# Shaping a minibinder against Phytomonas Pcc1

The target was the transcription factor Pcc1 from an unclassified Phytomonas, possibly one domain of it: MSSCPSVSELGPHFECTIRLPTPDSVSANILFTILKYEQSLSGITKQVDLCQNDTTSSTVVIVLQGATMRSLRVAVNSTLEQAKLVLRTMRLYPPNTQQCEA

The starting design was a 76-residue minibinder: MSREERIARAAELRRLLEEEAEKNKDKGILVHYTFISPRGLPPNVTAPFPYEYPEKYLNMVFEFVELIFELDEEAQ

Predicted complex (target, then binder):
Amino acid sequence: MSSCPSVSELGPHFECTIRLPTPDSVSANILFTILKYEQSLSGITKQVDLCQNDTTSSTVVIVLQGATMRSLRVAVNSTLEQAKLVLRTMRLYPPNTQQCEA
Amino acid sequence: MSREERIARAAELRRLLEEEAEKNKDKGILVHYTFISPRGLPPNVTAPFPYEYPEKYLNMVFEFVELIFELDEEAQ
Repeated sequence: MSSCPSVSELGPHFECTIRLPTPDSVSANILFTILKYEQSLSGITKQVDLCQNDTTSSTVVIVLQGATMRSLRVAVNSTLEQAKLVLRTMRLYPPNTQQCEA
Repeated sequence: MSREERIARAAELRRLLEEEAEKNKDKGILVHYTFISPRGLPPNVTAPFPYEYPEKYLNMVFEFVELIFELDEEAQ
């Protein structure tokens, strides 16, 4: 057996993939940017991607990994609370409402 | 809690989560979760969840997922 350290380098982890479909690409980009650059919790791996479904809709995909379900639950809850805040703010202050008035 | 009781509770939680997802499928954003255990085994659990009330439904999602993982481990 070689001394390759990456055979199980991460070891067993619990993983949660969260898919947040959004109604438009502007909202999707804002949410993506905030979630991608938000600081990760200690011991949690976070990957945030933006998948375009068609020209008008996108999905923000968040992959979280943690060593335990307990730590994963904390990370999922934190991520969803941030997403809720961003989405709620955009519903109250839509980013393109004044531009679309024309 | 016995294995049979855990199966029954998981089924009830699934029913409640599916009911809520159906009620909310036309009300905007439903969040889809996929969970994978350390073994990478197939209880890849998906449960739609309205983002407006994530704490309320997140507790049900996690209880369901933990039950499924536990039951699946026992079946090994």

The site combined a target strand, F14 to P21, with a helical face running from M69 to about R91. The binder's first strand paired with the target strand through backbone hydrogen bonds from H32, T34 and I36, while its second helix laid L58, F62 and F69 against the helical face and its surroundings.

All structures and binding changes described here were predicted by computation, not measured. Each candidate was made from, and compared with, the best design so far, called the working design.

## 1. Y51R and F62K

Following Y51R and F62K, the target was predicted to be bound far worse than by the starting design. Binder Y51 had hydrogen-bonded to target R91, and binder F62 had rested against target M69, R73 and V76. The candidate could not be placed reliably. Both replacements put positive charge near target arginines, so either may have been repelled. Neither was kept.

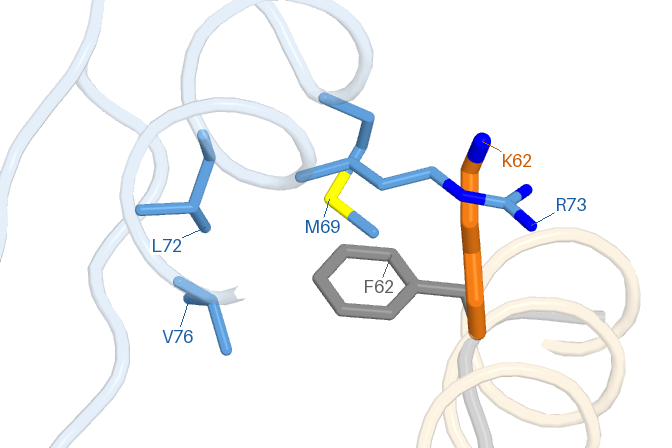
F62K, overlaid on the earlier pose, with the old side chain gray, the new one orange and target M69, L72, R73 and V76 blue. The close-ups each come from a single predicted structure, whose polar contacts are dashed; only those that persist from model to model count as bonds in the text.

## 2. I29S, L30G and L58I

Introducing I29S, L30G and L58I lowered the predicted affinity. Binder position 29 moved from target L87 to P21, position 58 moved from target V76 and N77 to L80, and position 30 stayed peripheral. Serine and glycine may have loosened the start of the binder's strand, although the effects were not separated. The working design stood.

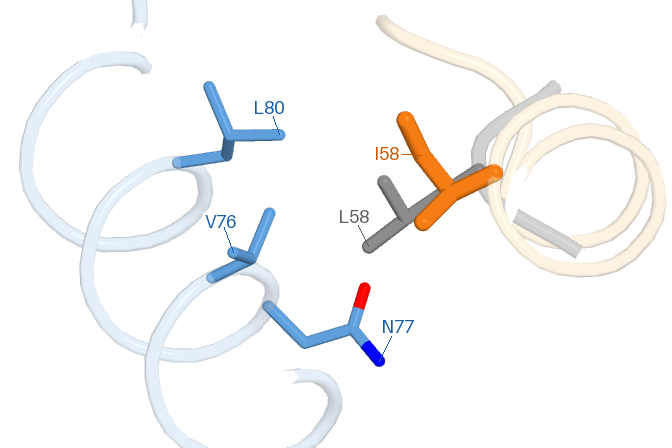
L58I beside target V76, N77 and L80.

## 3. F35R and F69I

F35R with F69I seemed to hurt modelled binding greatly, and both were dropped. Binder F35 had contacted target C16 and L72, while binder F69 had met target F14 and M69. No dependable complex emerged. Burying arginine among nonpolar groups was a plausible cost, as was losing the ring at binder position 69.

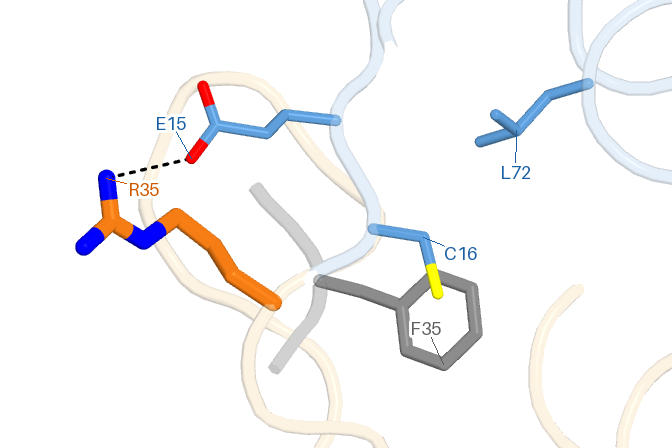
F35R with target E15, C16 and L72.

## 4. H32N, Y33N and Y51F

With H32N, Y33N and Y51F, the target was expected to be held far more weakly. Originally, binder H32 had paired with the backbone of target R19, binder Y33 had lain against target I18 and L80, and binder Y51 had bonded to target R91. The new arrangement was uncertain, but asparagine is small, polar and a poor strand former, which could have undermined both pairing and burial. The candidate was discarded.

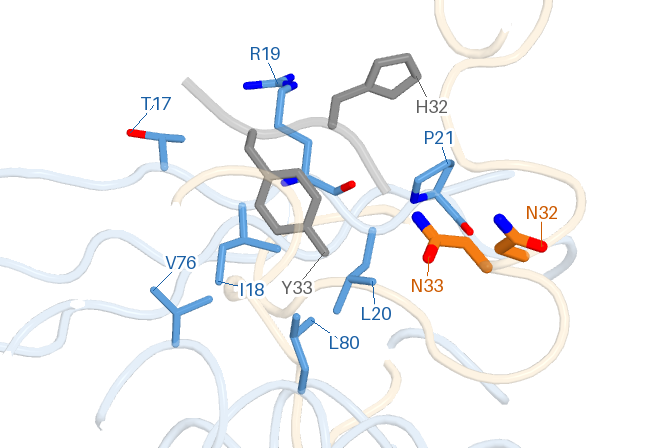
Y33N and H32N, overlaid on the earlier pose, near target I18, R19 and L80.

## 5. Y51E and P54E

Introducing Y51E and P54E raised the computed affinity. In place of tyrosine's hydrogen bond, binder E51 formed a salt bridge with target R91 and a backbone hydrogen bond to target R88. Binder position 54 lost its faint contact with target E81 and K84, while binder F49 gained contact with target L80. Charge complementarity at position 51 was a likely contributor, and both replacements entered the working design.

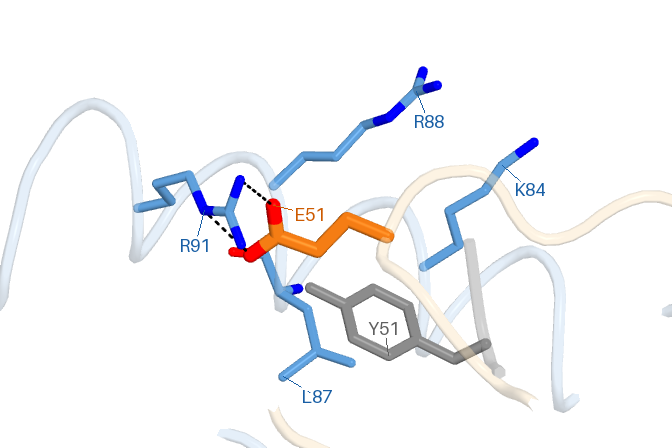
Y51E, with the old binder overlaid on the new pose, beside target K84, L87, R88 and R91.

## 6. E51V and N59Q

E51V and N59Q appeared to weaken predicted binding and were not retained. Binder V51 still touched target R88 and R91, but without the hydrogen bond or salt bridge. Binder Q59, longer than asparagine by one carbon, lost the hydrogen bond to target R73. Either loss of polar pairing could have accounted for the decline.

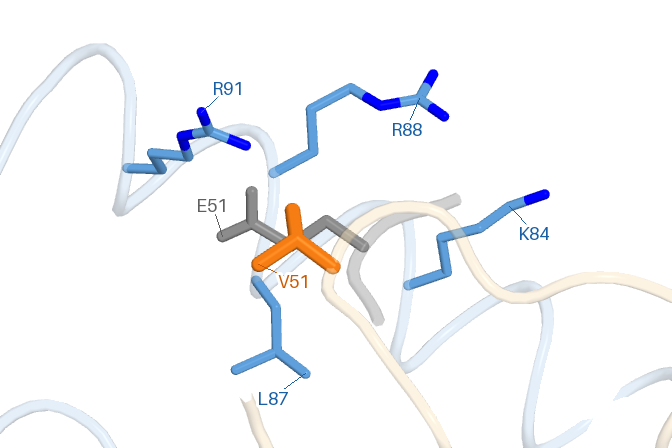
E51V among target K84, L87, R88 and R91.

## 7. F49W and Y53L

After F49W and Y53L, the target was predicted to be bound less well. Binder W49 kept phenylalanine's contacts with target L80, A83, K84 and L87 and also reached L20. Binder L53, however, gave up tyrosine's hydrogen bond to target N77 and its contacts with L80, E81 and K84. That loss probably outweighed anything the larger ring offered, and the working design stayed unchanged.

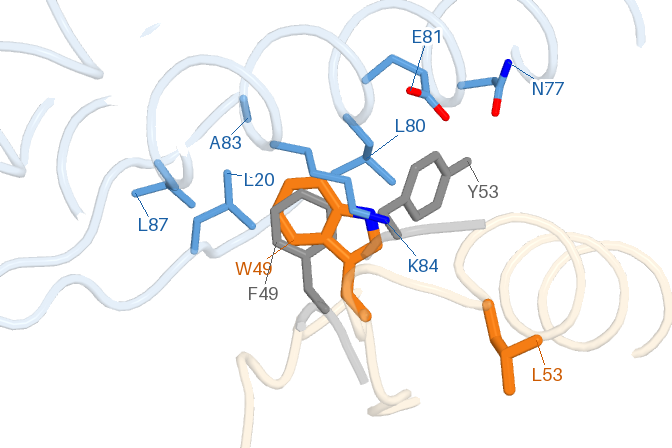
F49W and Y53L with target L20, N77, L80, E81, A83, K84 and L87.

## 8. S37K and P38V

Putting S37K and P38V into the binder sharply lowered its expected affinity, so neither was kept. Position 37 still touched target F14. Binder P38 had fitted against target P12, H13 and F14, whereas valine reached only H13, albeit with a new backbone hydrogen bond. Proline's shape and rigidity may have mattered more than that bond, though the lysine could also have contributed.

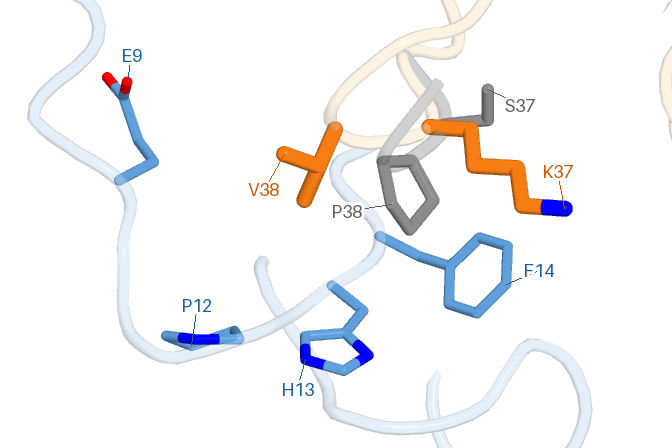
P38V and S37K near target E9, P12, H13 and F14.

## 9. F35D and E55K

F35D with E55K looked very damaging to computed binding. Binder F35 had lain against target C16 and L72, and binder E55 against target N77. This candidate had no trustworthy placement and was dropped. Both charges had now fared badly at position 35, suggesting a need for a nonpolar side chain, although neither had been tested alone.

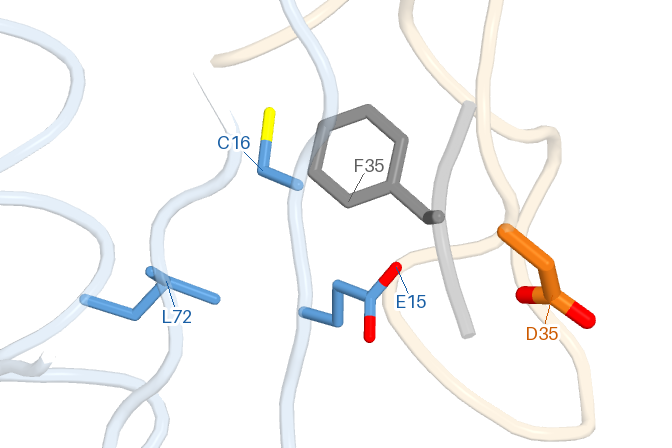
F35D beside target E15, C16 and L72.

## 10. L30Y, V31I and F35W

Following L30Y, V31I and F35W, predicted binding was worse than for the working design, which was retained. Each larger side chain gained contact: Y30 with target P21, I31 with target L80 and W35 with target M69. Meanwhile, binder I29 and H32 lost target P21, and binder F49 lost target A83. The added bulk may have displaced its neighbours.

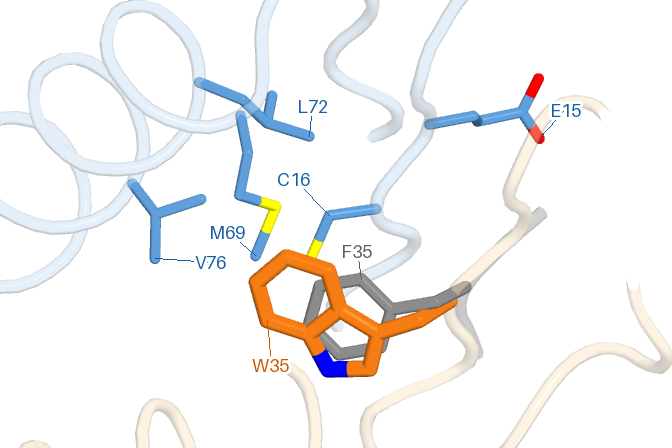
F35W among target C16, M69, L72 and V76.

## 11. H32E, P42I and E55G

Introducing H32E, P42I and E55G increased the modelled affinity, and all were carried forward. Binder position 32 left target P21 but kept its backbone bond to target R19, adding side-chain contact and a salt bridge there. Binder position 42 stayed off the interface, G55 lost target N77, and binder F62 lost target L72. Closer engagement of R19 offered one explanation, but no replacement was isolated.

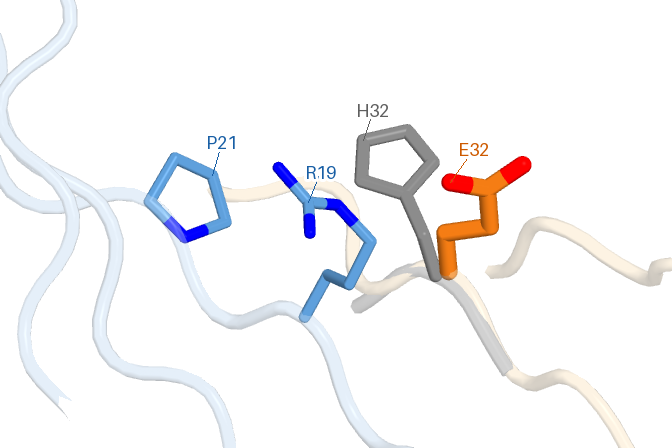
H32E with target R19 and P21.

## 12. P38S and E66M

P38S and E66M seemed to impair predicted binding and were set aside. Binder S38 traded proline's fit against target P12, H13 and F14 for a backbone bond to H13, much as valine had. Binder M66 still met target M69 but lost the salt bridge to R73. Elsewhere, target M69 gained binder F35 and lost binder V65, and binder E51 no longer leaned on target R91. Removing proline was again a plausible cause.

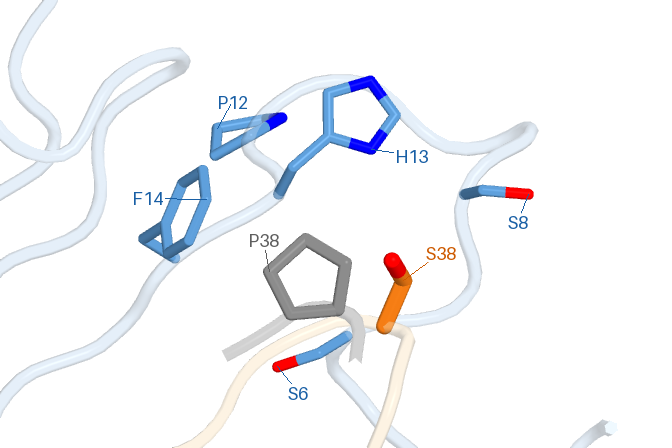
P38S near target P12, H13 and F14.

## 13. T34Y, I36T and P38I

With T34Y, I36T and P38I, the target was expected to be bound far less well. The strand's backbone bonds survived, and binder Y34 gained contact with target T17 and R19, perhaps displacing binder E32 from the latter's side chain. Binder T36 lost side-chain contact with target E15, binder I38 only grazed target H13, and the binder's E66 bridge to target R73 disappeared. Strand pairing alone was apparently insufficient, and the candidate was rejected.

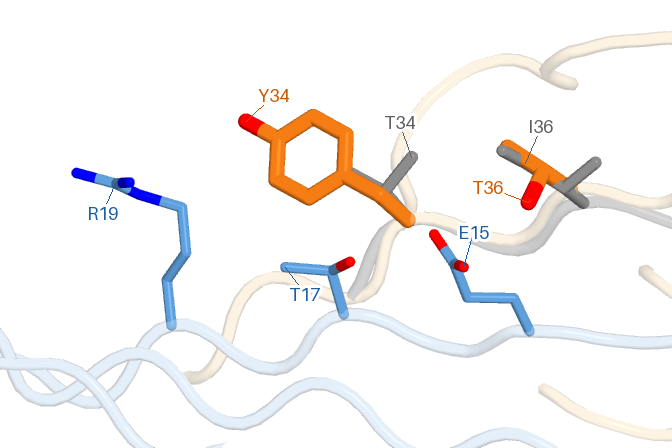
T34Y and I36T opposite target E15, T17 and R19.

## 14. V65A and E66Q

Introducing V65A and E66Q left the predicted affinity about the same, and neither was adopted. Binder A65 still reached target M69, while Q66 merely brushed it and lost the salt bridge to target R73. Binder F62 regained target L72. The bridge therefore looked dispensable, which pointed toward P38S as the main liability in candidate 12.

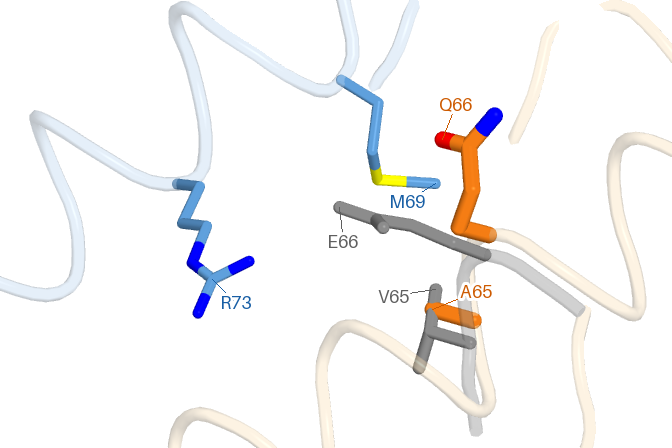
E66Q and V65A beside target M69 and R73.

## 15. V31N, E32L and E52H

V31N, E32L and E52H together seemed to matter little for modelled binding, so the working design remained. Binder L32 kept the backbone bond and side-chain contact with target R19, suggesting that the salt bridge was not essential. Binder N31 settled against target I18, and position 52 shifted its faint contact from target R91 to K84. Gains by binder I29, F35 and F62 may have offset the losses, which included binder S37's contact with target F14.

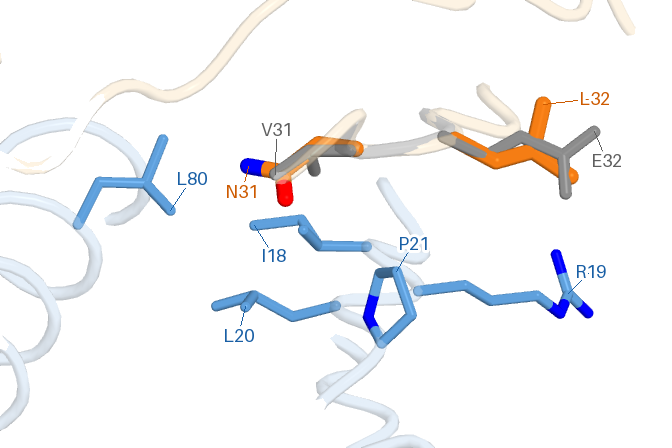
E32L and V31N with target I18, R19, L20, P21 and L80.

## 16. P43V and E54P

Following P43V and E54P, the target was predicted to be bound better, and both were kept. Binder E54 had bridged to target K84 but also sat near the like-charged target E81. The restored proline rested against E81, plausibly relieving repulsion and steadying the start of the helix. Binder F35 gained target M69 and binder F62 gained target L72, while binder S37 and E51 eased away from target F14 and R91, respectively. Position 43 made no lasting contact, though an indirect effect remained possible.

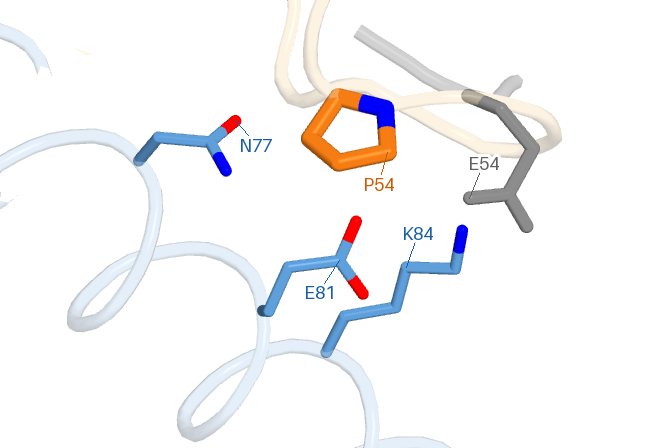
E54P near target N77, E81 and K84.

## 17. L16I and P50D

Adding L16I and P50D kept the computed affinity roughly level, and neither was carried forward. Binder position 16 was away from the interface in both forms. Binder P50 had only skimmed target K84, and aspartate found no stable partner. Binder F49 lost contact with target L20, apparently at little cost.

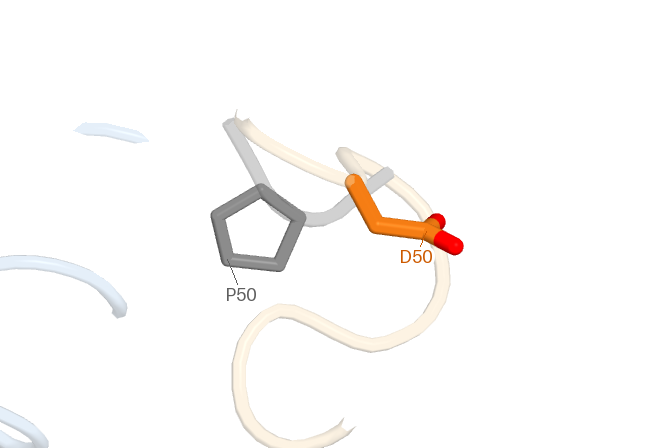
P50D, with no target residue close enough to be drawn.

## 18. L30V and L58I

L30V and L58I appeared to make little difference to predicted binding and were not adopted. Binder position 30 remained at the fringe of target R19 and P21. Binder I58 kept target N77 and L80 but lost V76, and binder F49 lost target L87. Tolerance of L58I here suggested that I29S or L30G had hurt candidate 2, although the surrounding sequence differed.

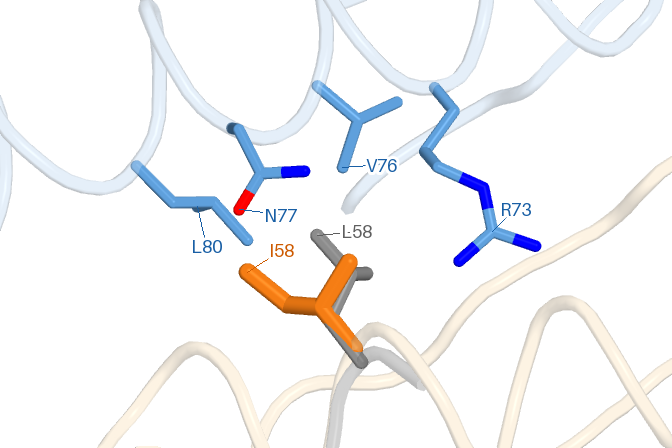
L58I among target R73, V76, N77 and L80.

## The final design and the target's preferences

The best design overall was candidate 16: MSREERIARAAELRRLLEEEAEKNKDKGILVEYTFISPRGLIVNVTAPFPEEYPGKYLNMVFEFVELIFELDEEAQ

It carried H32E, P42I, P43V, Y51E and E55G, with position 54 back to proline. Its interface was confidently modelled, and its predicted binding was far better than the starting design's.

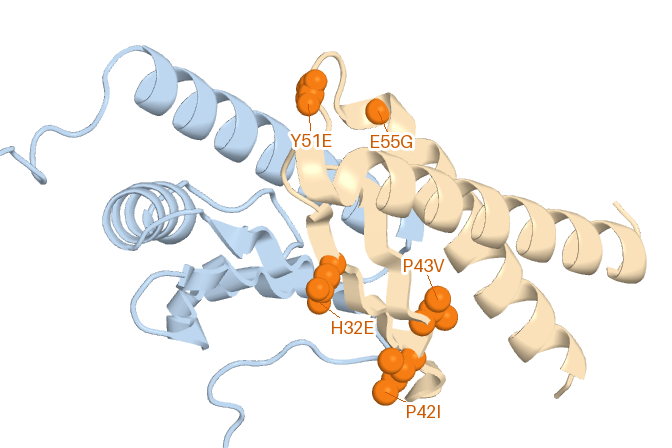
The final complex, with the target pale blue, the binder pale orange and side chains differing from the start as orange spheres.

The predictions favored a binder strand paired through positions 32, 34 and 36 with target R19, T17 and E15, followed by proline at 38 against target P12 to F14. Binder Y33, F35, F49, L58, F62 and F69 supplied aromatic and aliphatic cover for the target's strand and helical face. Designs that kept the hydrogen-bonding binder residues Y53 and N59 also fared better.

At the rim, the predictions favored glutamate at binder positions 32 and 51, near target arginines, although neither salt bridge remained a clear feature of the final model. Proline appeared preferable to glutamate at binder position 54, while positions 65 and 66 tolerated a smaller and an uncharged side chain, respectively.

They disfavored charge at binder positions 35 and 62, a small polar residue at 33, added bulk along the strand and every tested replacement of P38. Because replacements always came in groups, these preferences remained inferences.